Biochemist: The site on Ragulator complex protein LAMTOR5 combines a greasy helix face, an exposed strand edge and scattered acidic side chains. How does a nanobody cover the hydrocarbon while satisfying the polar groups?

The target sequence: MEGALEQHLEDTMKNPSVVGVLCTDSQGLNLGCRGTLSDEHAGVISILAQQAAKLTSDPTDIPVVCLESDHGNIMIKKHDGITVAVHKLAS

The starting nanobody: QVQLQESGGGLVQPGGSLRLSCAASGDIGYLDPLGWYRQAPGHQRELVAVKVGNDWAFYTESVKGRFTISRDNARKMVYLQMNSLKPEDTAVYYCNAILLEKVGRRWESDEYWGQGTQVTVSS

This is the structural model for those sequences.
């Protein structure tokens, strides 16, 4: 149970451009995180995924939200009630 | 209650610029994310830009490179700098703010909207 999520987080961090990862549910509960993303980010990330889902004209096509900055990008995707955010460095 | 008030809309020629402002007042708590939406006649309201904290921003594809969202925490303001305006940017622009609160291990949110400010881009 714990091991599957932990393995997913570890596998995601194996990508050399990835410096942070966070998984959350629809209520902002932190399901696990690594690197630059932490518990303090879970609320806003879950809200952004929720807002993005409301704006799609196709309810089966959940958009990816890309937050941009000088510190790289945070890619946010929601699937089956689980939101995953990945922080990648700028190329 | 948080209250949001937009300003800075108006009539501008194609290629011109406008800066929209949104002032927040009332029971100000922690407001994040902050955003701008727009709605043209006969269309659904669409997300334009979101500011997350001080460093992160999202922009819908049609405005990337032309619009910049920013915030001033001391003045409780959020801004949208709109450059290289096009007729298709014509819409009522709405300020949006989320009040986030951590309750136990979860986050709860309240959403607030302004009344809108008209932006018209035509020659």
């Amino acid at each position: 149970m714990e091991g599957a999520l932990e393995q997913h987080l570890e596998d995601t961090m194996k990508n050399p451009s990835v410096v942070g990862v966070l998984c959350t549910d629809s209520q902002g509960l932190n399901l696990g995180c690594r690197g630059t993303l932490s518990d303090e980010h879970a609320g806003v990330i879950s809200i952004l995924a929720q807002q993005a889902a409301k704006l799609t004209s196709d309810p089966t096509d959940i958009p990816v939200v890309c937050l941009e900055s000088d510190h790289g990008n945070i890619m946010i995707k929601k699937h089956d009630g689980i939101t995953v955010a990945v922080h990648k460095l700028a190329s | 209650q948080v209250q949001l008030q937009e300003s800075g809309g108006g009539l501008v020629q194609p290629g011109g610029s406008l800066r929209l402002s949104c002032a927040a007042s009332g029971d100000i708590g922690y407001l994040d994310p902050l955003g701008w939406y727009r709605q043209a006649p006969g269309h659904q309201r669409e997300l334009v830009a979101v500011k997350v904290g001080n460093d992160w921003a999202f922009y819908t594809e049609s405005v990337k490179g032309r619009f910049t969202i920013s915030r001033d925490n001391a003045r409780k303001m959020v801004y949208l700098q709109m450059n290289s305006l096009k007729p298709e940017d014509t819409a009522v622009y709405y300020c949006n703010a989320i009040l986030l609160e951590k309750v136990g291990r979860r986050w709860e949110s309240d959403e607030y909207w302004g009344q809108g400010t008209q932006v018209t881009v035509s020659s």

Structural biologist: All the structures and binding effects here are computed, not measured. Numbering runs sequentially along each chain, without an antibody scheme.

Biochemist: Take the binder substitutions Asp55 to Lys, Trp56 to Ser and Arg106 to Leu. In CDR2, Asp55 touches target His71, and Trp56 spans target Leu67, Ile74, His87 and their neighbors. In CDR3, Arg106 meets target Gln27.

Structural biologist: This mutant is a much poorer predicted binder, with no reliable placement. Losing the broad indole ring may matter, but the three effects cannot be separated.

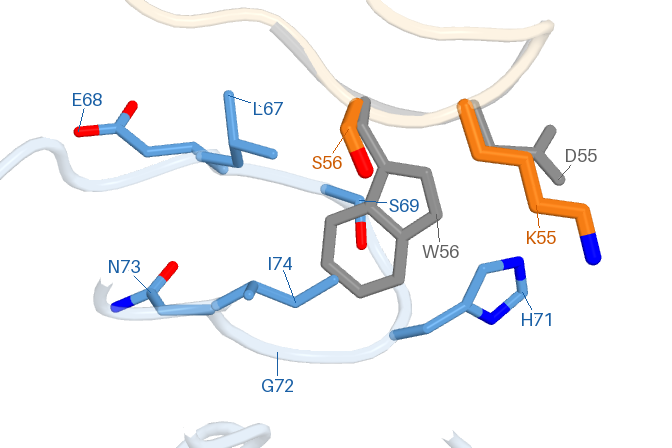
Trp56 to Ser and Asp55 to Lys on the earlier pose near target Leu67, His71 and Ile74, with old side chains gray, new ones orange and target residues blue. Dashes in these pictures mark polar contacts in a single prediction; the discussion ignores those that don't recur across predictions.

Biochemist: What about Trp56 to Thr, with Pro33 to Trp and Glu111 to Tyr? Pro33, in CDR1, rests against target Val44, Ile47 and Leu48, while Glu111 hydrogen-bonds to target Gln51.

Structural biologist: Expected affinity falls sharply, and the docking is uncertain. Again a small residue replaces Trp56, though crowding at 33 could also contribute.

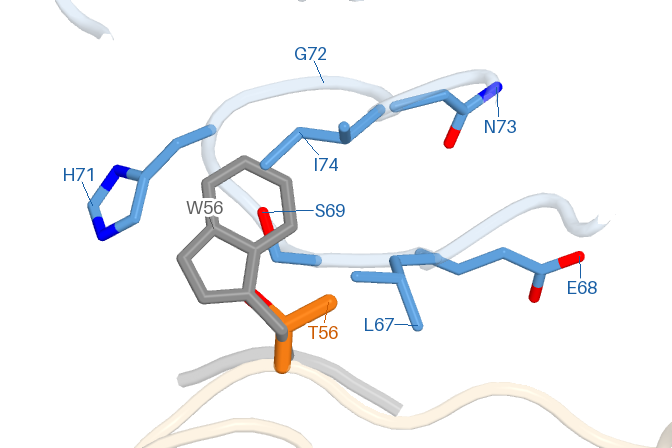
Trp56 to Thr on the earlier pose, near target Leu67 and Ile74.

Biochemist: And Pro33 to Val, Phe58 to Trp and Ser109 to Leu? Pro33 meets the helix, Phe58 target Val65, and Ser109 target Ile47.

Structural biologist: They are expected to reduce affinity greatly. No dependable pose emerges, so contacts cannot explain why.

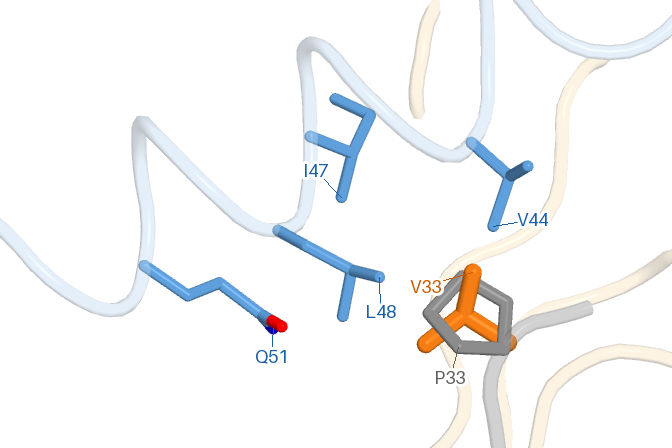
Pro33 to Val on the earlier pose, near target Val44, Ile47 and Leu48.

Biochemist: Val52 to Tyr alone? The valine sits among target Val44, Leu48 and Leu67.

Structural biologist: That makes a far poorer predicted binder, without a settled orientation. The ring is probably hard to accommodate between helix and strand.

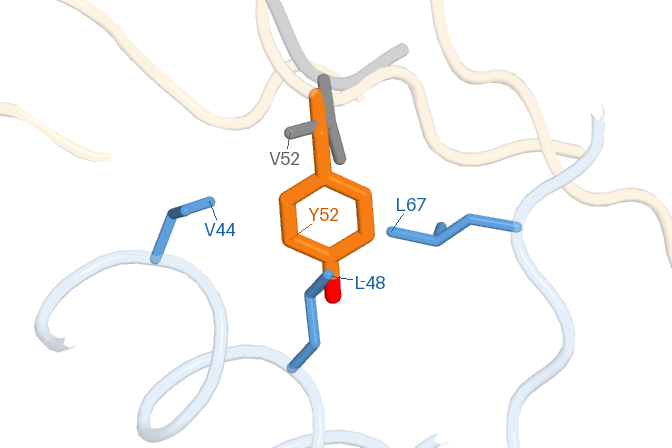
Val52 to Tyr on the earlier pose, among target Val44, Leu48 and Leu67.

Biochemist: Consider Pro33 to Leu, Asp55 to Glu and Phe58 to Ala, at the contacts with the target helix, His71 and Val65, respectively.

Structural biologist: This is a better predicted binder and becomes the best design so far. Leu33 touches target Val44 and Leu48, Glu55 reaches Ser69, and Ala58 only skims the strand. Binder Leu31 gains target Glu40 and His41, while Val52 loses Leu48. CDR1 may have resettled, but no single substitution can take credit.

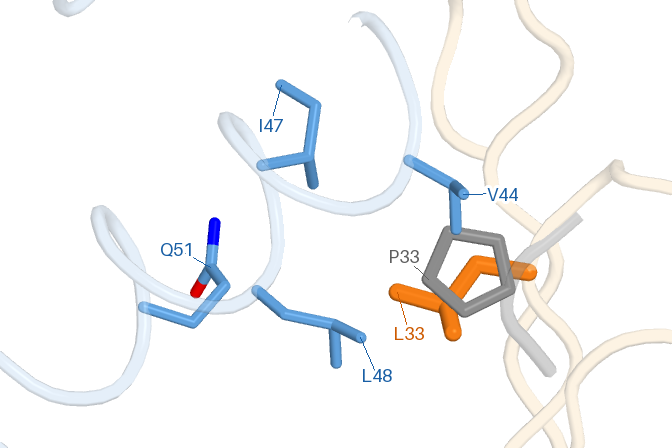
Pro33 to Leu beside target Val44, Ile47 and Leu48.

Biochemist: From there, Trp56 to Phe, Trp107 to Ser and Ser109 to Phe? Trp56 covers the strands, and Ser109 grazes target Ile47. Trp107 lies against target Gly28, Glu40, Ala42 and Gly43, with a backbone hydrogen bond to Gln27.

Structural biologist: The mutant is a poorer predicted binder. Phe56 loses target Glu68, Gly72 and Asn73, and Ser107 keeps only the backbone bond. Phe109 leans on Ile47, apparently too little to compensate for the two indoles.

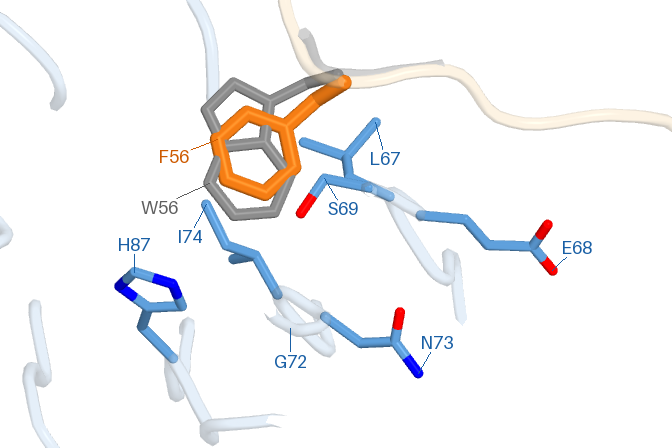
Trp56 to Phe near target Leu67, Asn73 and Ile74.

Biochemist: What does Val50 to Trp do? This CDR2 valine touches only target Leu48.

Structural biologist: It is expected to enhance affinity greatly, giving the new best design so far. Trp50 contacts target Leu48, Gln51, Ala52, Leu55 and Val65, probably covering a largely hydrophobic patch beyond valine's reach. Binder Ile98 also gains Gln51, while Leu33 loses Val44.

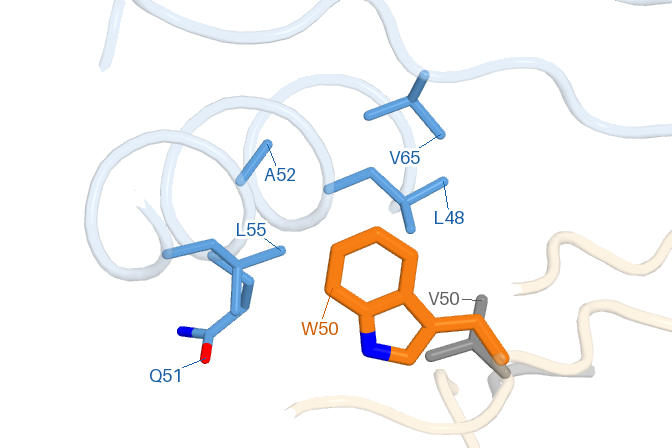
Val50 to Trp against target Leu48, Gln51, Ala52, Leu55 and Val65.

Biochemist: Leu31 to Tyr, where leucine rests on target Glu40 and His41?

Structural biologist: Predicted affinity is essentially unchanged, so leucine stays. Tyrosine touches and hydrogen-bonds to both, but binder Trp107 loses Glu40. Exposed hydrogen bonds may gain little because they replace bonds to water.

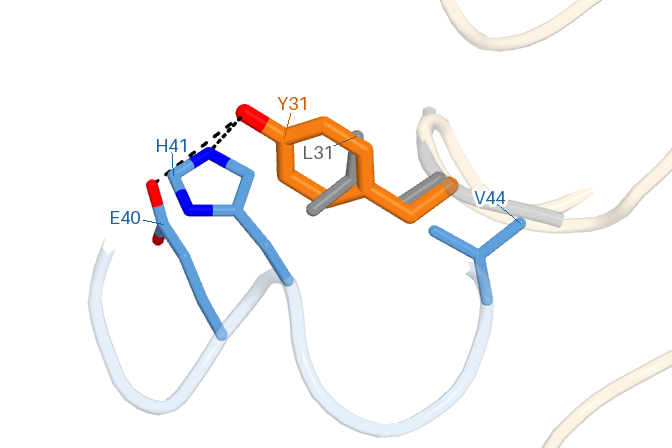
Leu31 to Tyr beside target Glu40 and His41.

Biochemist: Arg105 to Glu reverses a CDR3 charge lying against target Leu29.

Structural biologist: The prediction hardly moves, and arginine remains. Glutamate merely brushes target Gly28 and Leu29, suggesting this contact contributes little.

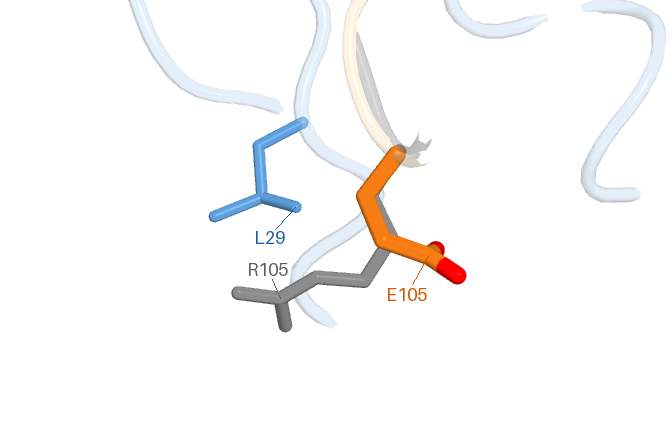
Arg105 to Glu near target Leu29.

Biochemist: How about Leu33 to Glu, Leu100 to Ile and Arg106 to Leu? Leu33 touches target Leu48, Leu100 covers Gly43, Val44 and Ile47, and Arg106 meets Gln27.

Structural biologist: Together they are expected to reduce affinity. Glu33 keeps Leu48, Ile100 loses Ile47, and Leu106 adds target Leu29. A carboxylate against hydrocarbon and reduced helix coverage are both plausible costs.

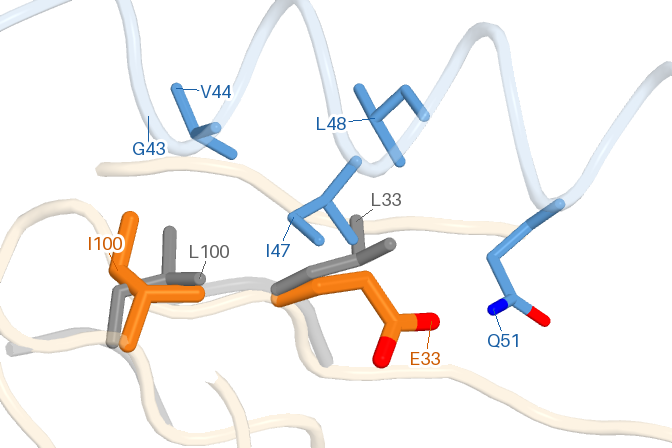
Leu100 to Ile and Leu33 to Glu along target Val44, Ile47 and Leu48.

Biochemist: And Arg105 to Pro, at the contact with target Leu29?

Structural biologist: It is a comparable predicted binder and is not adopted. Proline keeps that contact, and the position seems indifferent to charge.

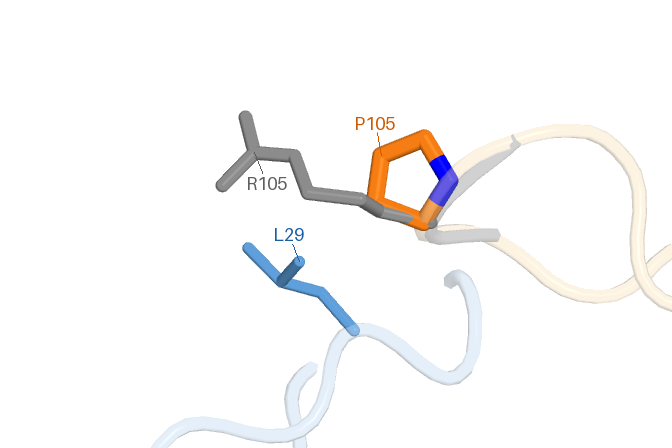
Arg105 to Pro beside target Leu29.

Biochemist: Leu100 to Gln puts an amide where leucine covers target Gly43, Val44 and Ile47.

Structural biologist: Expected affinity holds level, and Leu100 stays. Glutamine keeps all three contacts and hydrogen-bonds to the Val44 backbone, perhaps offsetting the cost of burying a polar group.

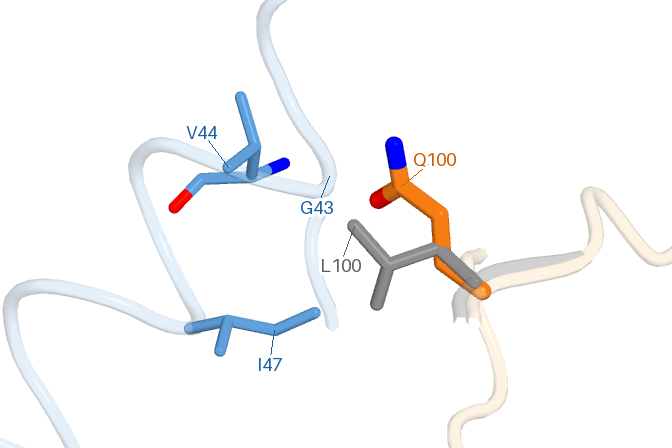
Leu100 to Gln against target Gly43, Val44 and Ile47.

Biochemist: What of Leu31 to Asn, Val52 to Tyr and Glu55 to Asp? Leu31 meets target Glu40 and His41, and Val52 meets Val44. Glu55 now both touches Ser69 and hydrogen-bonds to His71.

Structural biologist: A poorer predicted binder results. Asn31 has no lasting contact, Asp55 loses the hydrogen bond, and binder Leu100 loses Gly43. Tyr52 still touches Val44, so the ring can fit here, and shorter reach at 31 and 55 may share the blame.

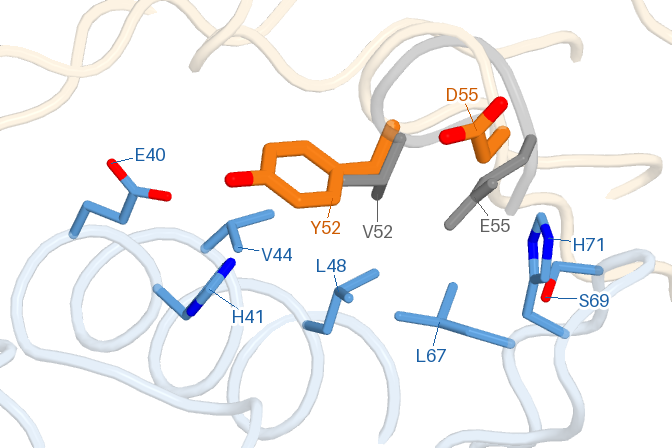
Val52 to Tyr and Glu55 to Asp near target Val44, Ser69 and His71.

Biochemist: Suppose Val52 to Tyr comes with Tyr59 to Pro and Ile98 to Asn. Val52 touches target Val44, Tyr59 grazes Glu68, and Ile98 contacts Ile47 and Gln51.

Structural biologist: Predicted affinity drops steeply, and the placement is unreliable. Besides the bulk at 52, proline could distort the binder's strand, and asparagine removes a hydrophobic partner for Ile47.

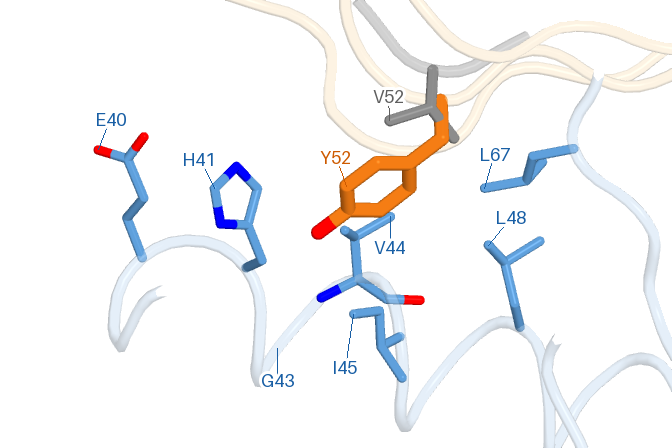
Val52 to Tyr on the earlier pose, near target Val44, Leu48 and Leu67.

Biochemist: Ala58 to Lys? The alanine just skims target Val65, Cys66 and Leu67.

Structural biologist: No appreciable change is predicted, so alanine stays. Lysine makes equally little contact, perhaps extending into solvent, although binder Ser109 gains target Ile47.

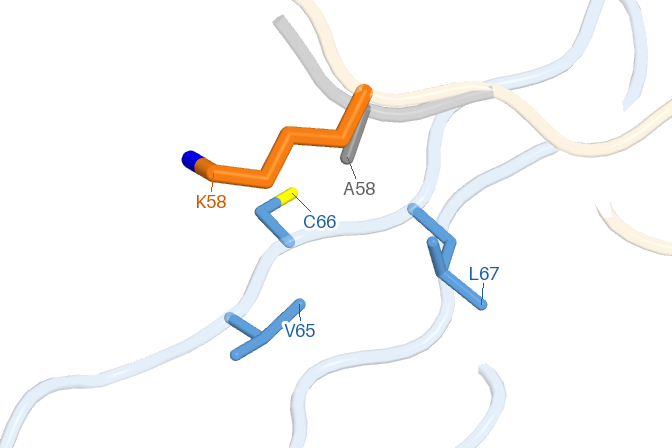
Ala58 to Lys beside target Val65, Cys66 and Leu67.

Biochemist: Leu31 to Ile swaps isomers at the contact with target Glu40 and His41.

Structural biologist: That is expected to reduce affinity. Isoleucine holds no steady contact, even though binder Val52 regains target Leu48 and Leu67. Leucine and tyrosine both branch farther from the backbone, so shape probably matters more than hydrophobicity.

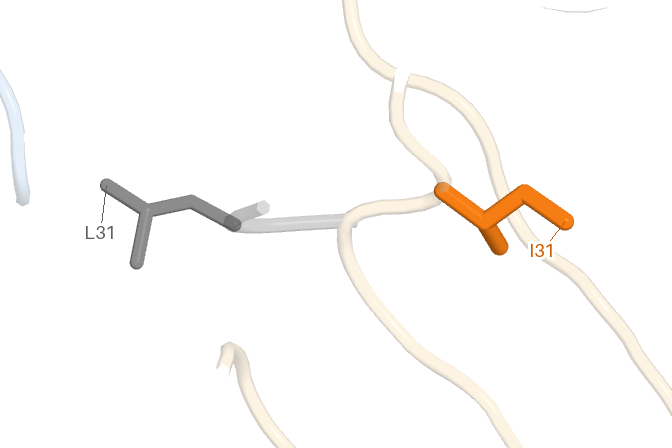
Leu31 to Ile, with the old binder laid onto the new pose and no target residue close enough to draw.

Biochemist: Then Leu33 to Lys, Lys102 to Ile and Arg106 to Asn? Leu33 touches target Leu48, Lys102 forms a salt bridge with Asp39, and Arg106 meets Gln27.

Structural biologist: This mutant is a much poorer predicted binder, lacking a trustworthy pose. Placing charge by the greasy helix and removing the salt bridge could each hurt.

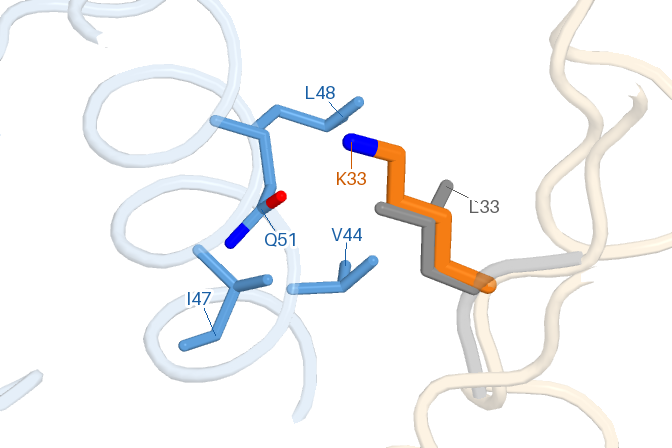
Leu33 to Lys on the earlier pose, near target Val44, Ile47 and Leu48.

Biochemist: And Leu33 to Trp, Trp50 to Ile and Ala58 to Tyr? Leu33 meets target Leu48, Trp50 spans Leu48 to Val65, and Ala58 skims the strand.

Structural biologist: They are expected to reduce affinity severely, leaving the docking uncertain. Isoleucine probably cannot cover what Trp50 does, and the new rings may crowd the interface.

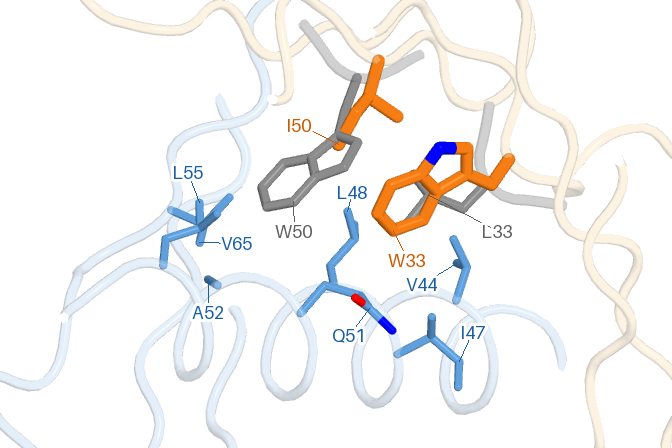
Leu33 to Trp and Trp50 to Ile near target Leu48, Gln51 and Leu55.

Biochemist: Which design is best overall?

Structural biologist: The one combining Pro33 to Leu, Val50 to Trp, Asp55 to Glu and Phe58 to Ala. It is a far better predicted binder than the start, with a confidently modelled interface.

Its sequence: QVQLQESGGGLVQPGGSLRLSCAASGDIGYLDLLGWYRQAPGHQRELVAWKVGNEWAAYTESVKGRFTISRDNARKMVYLQMNSLKPEDTAVYYCNAILLEKVGRRWESDEYWGQGTQVTVSS

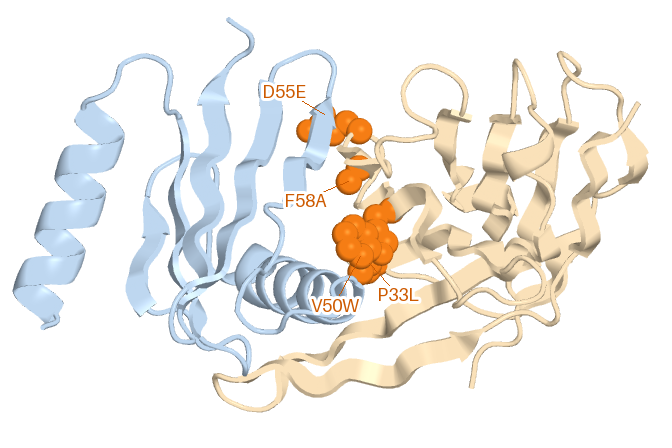
The final complex, target pale blue and binder pale orange, with side chains that differ from the start as orange spheres.

Biochemist: So what does this target want?

Structural biologist: The predictions most clearly favor binder Trp50 over the patch around target Leu48, Leu55 and Val65. They also favor keeping Trp56 on the strands and Trp107 by target Gly28 and Gly43, though that evidence comes from combined substitutions. Along the helix, they favor leucine or tyrosine at 31, Leu33, a compact Val52, Ile98, and leucine or glutamine at 100.

The best model also retains salt bridges from binder Lys102 to target Asp39 and Lys64 to Glu68, a hydrogen bond from Glu55 to His71, and backbone bonds from Ala57 to Glu68 and Trp107 to Gln27. Position 105 tolerates varied chemistry, and 58 accepts alanine or lysine. The predictions argue against Ile31 and Tyr52 and, more tentatively, against charge at 33 or shrinking any of the three interface tryptophans.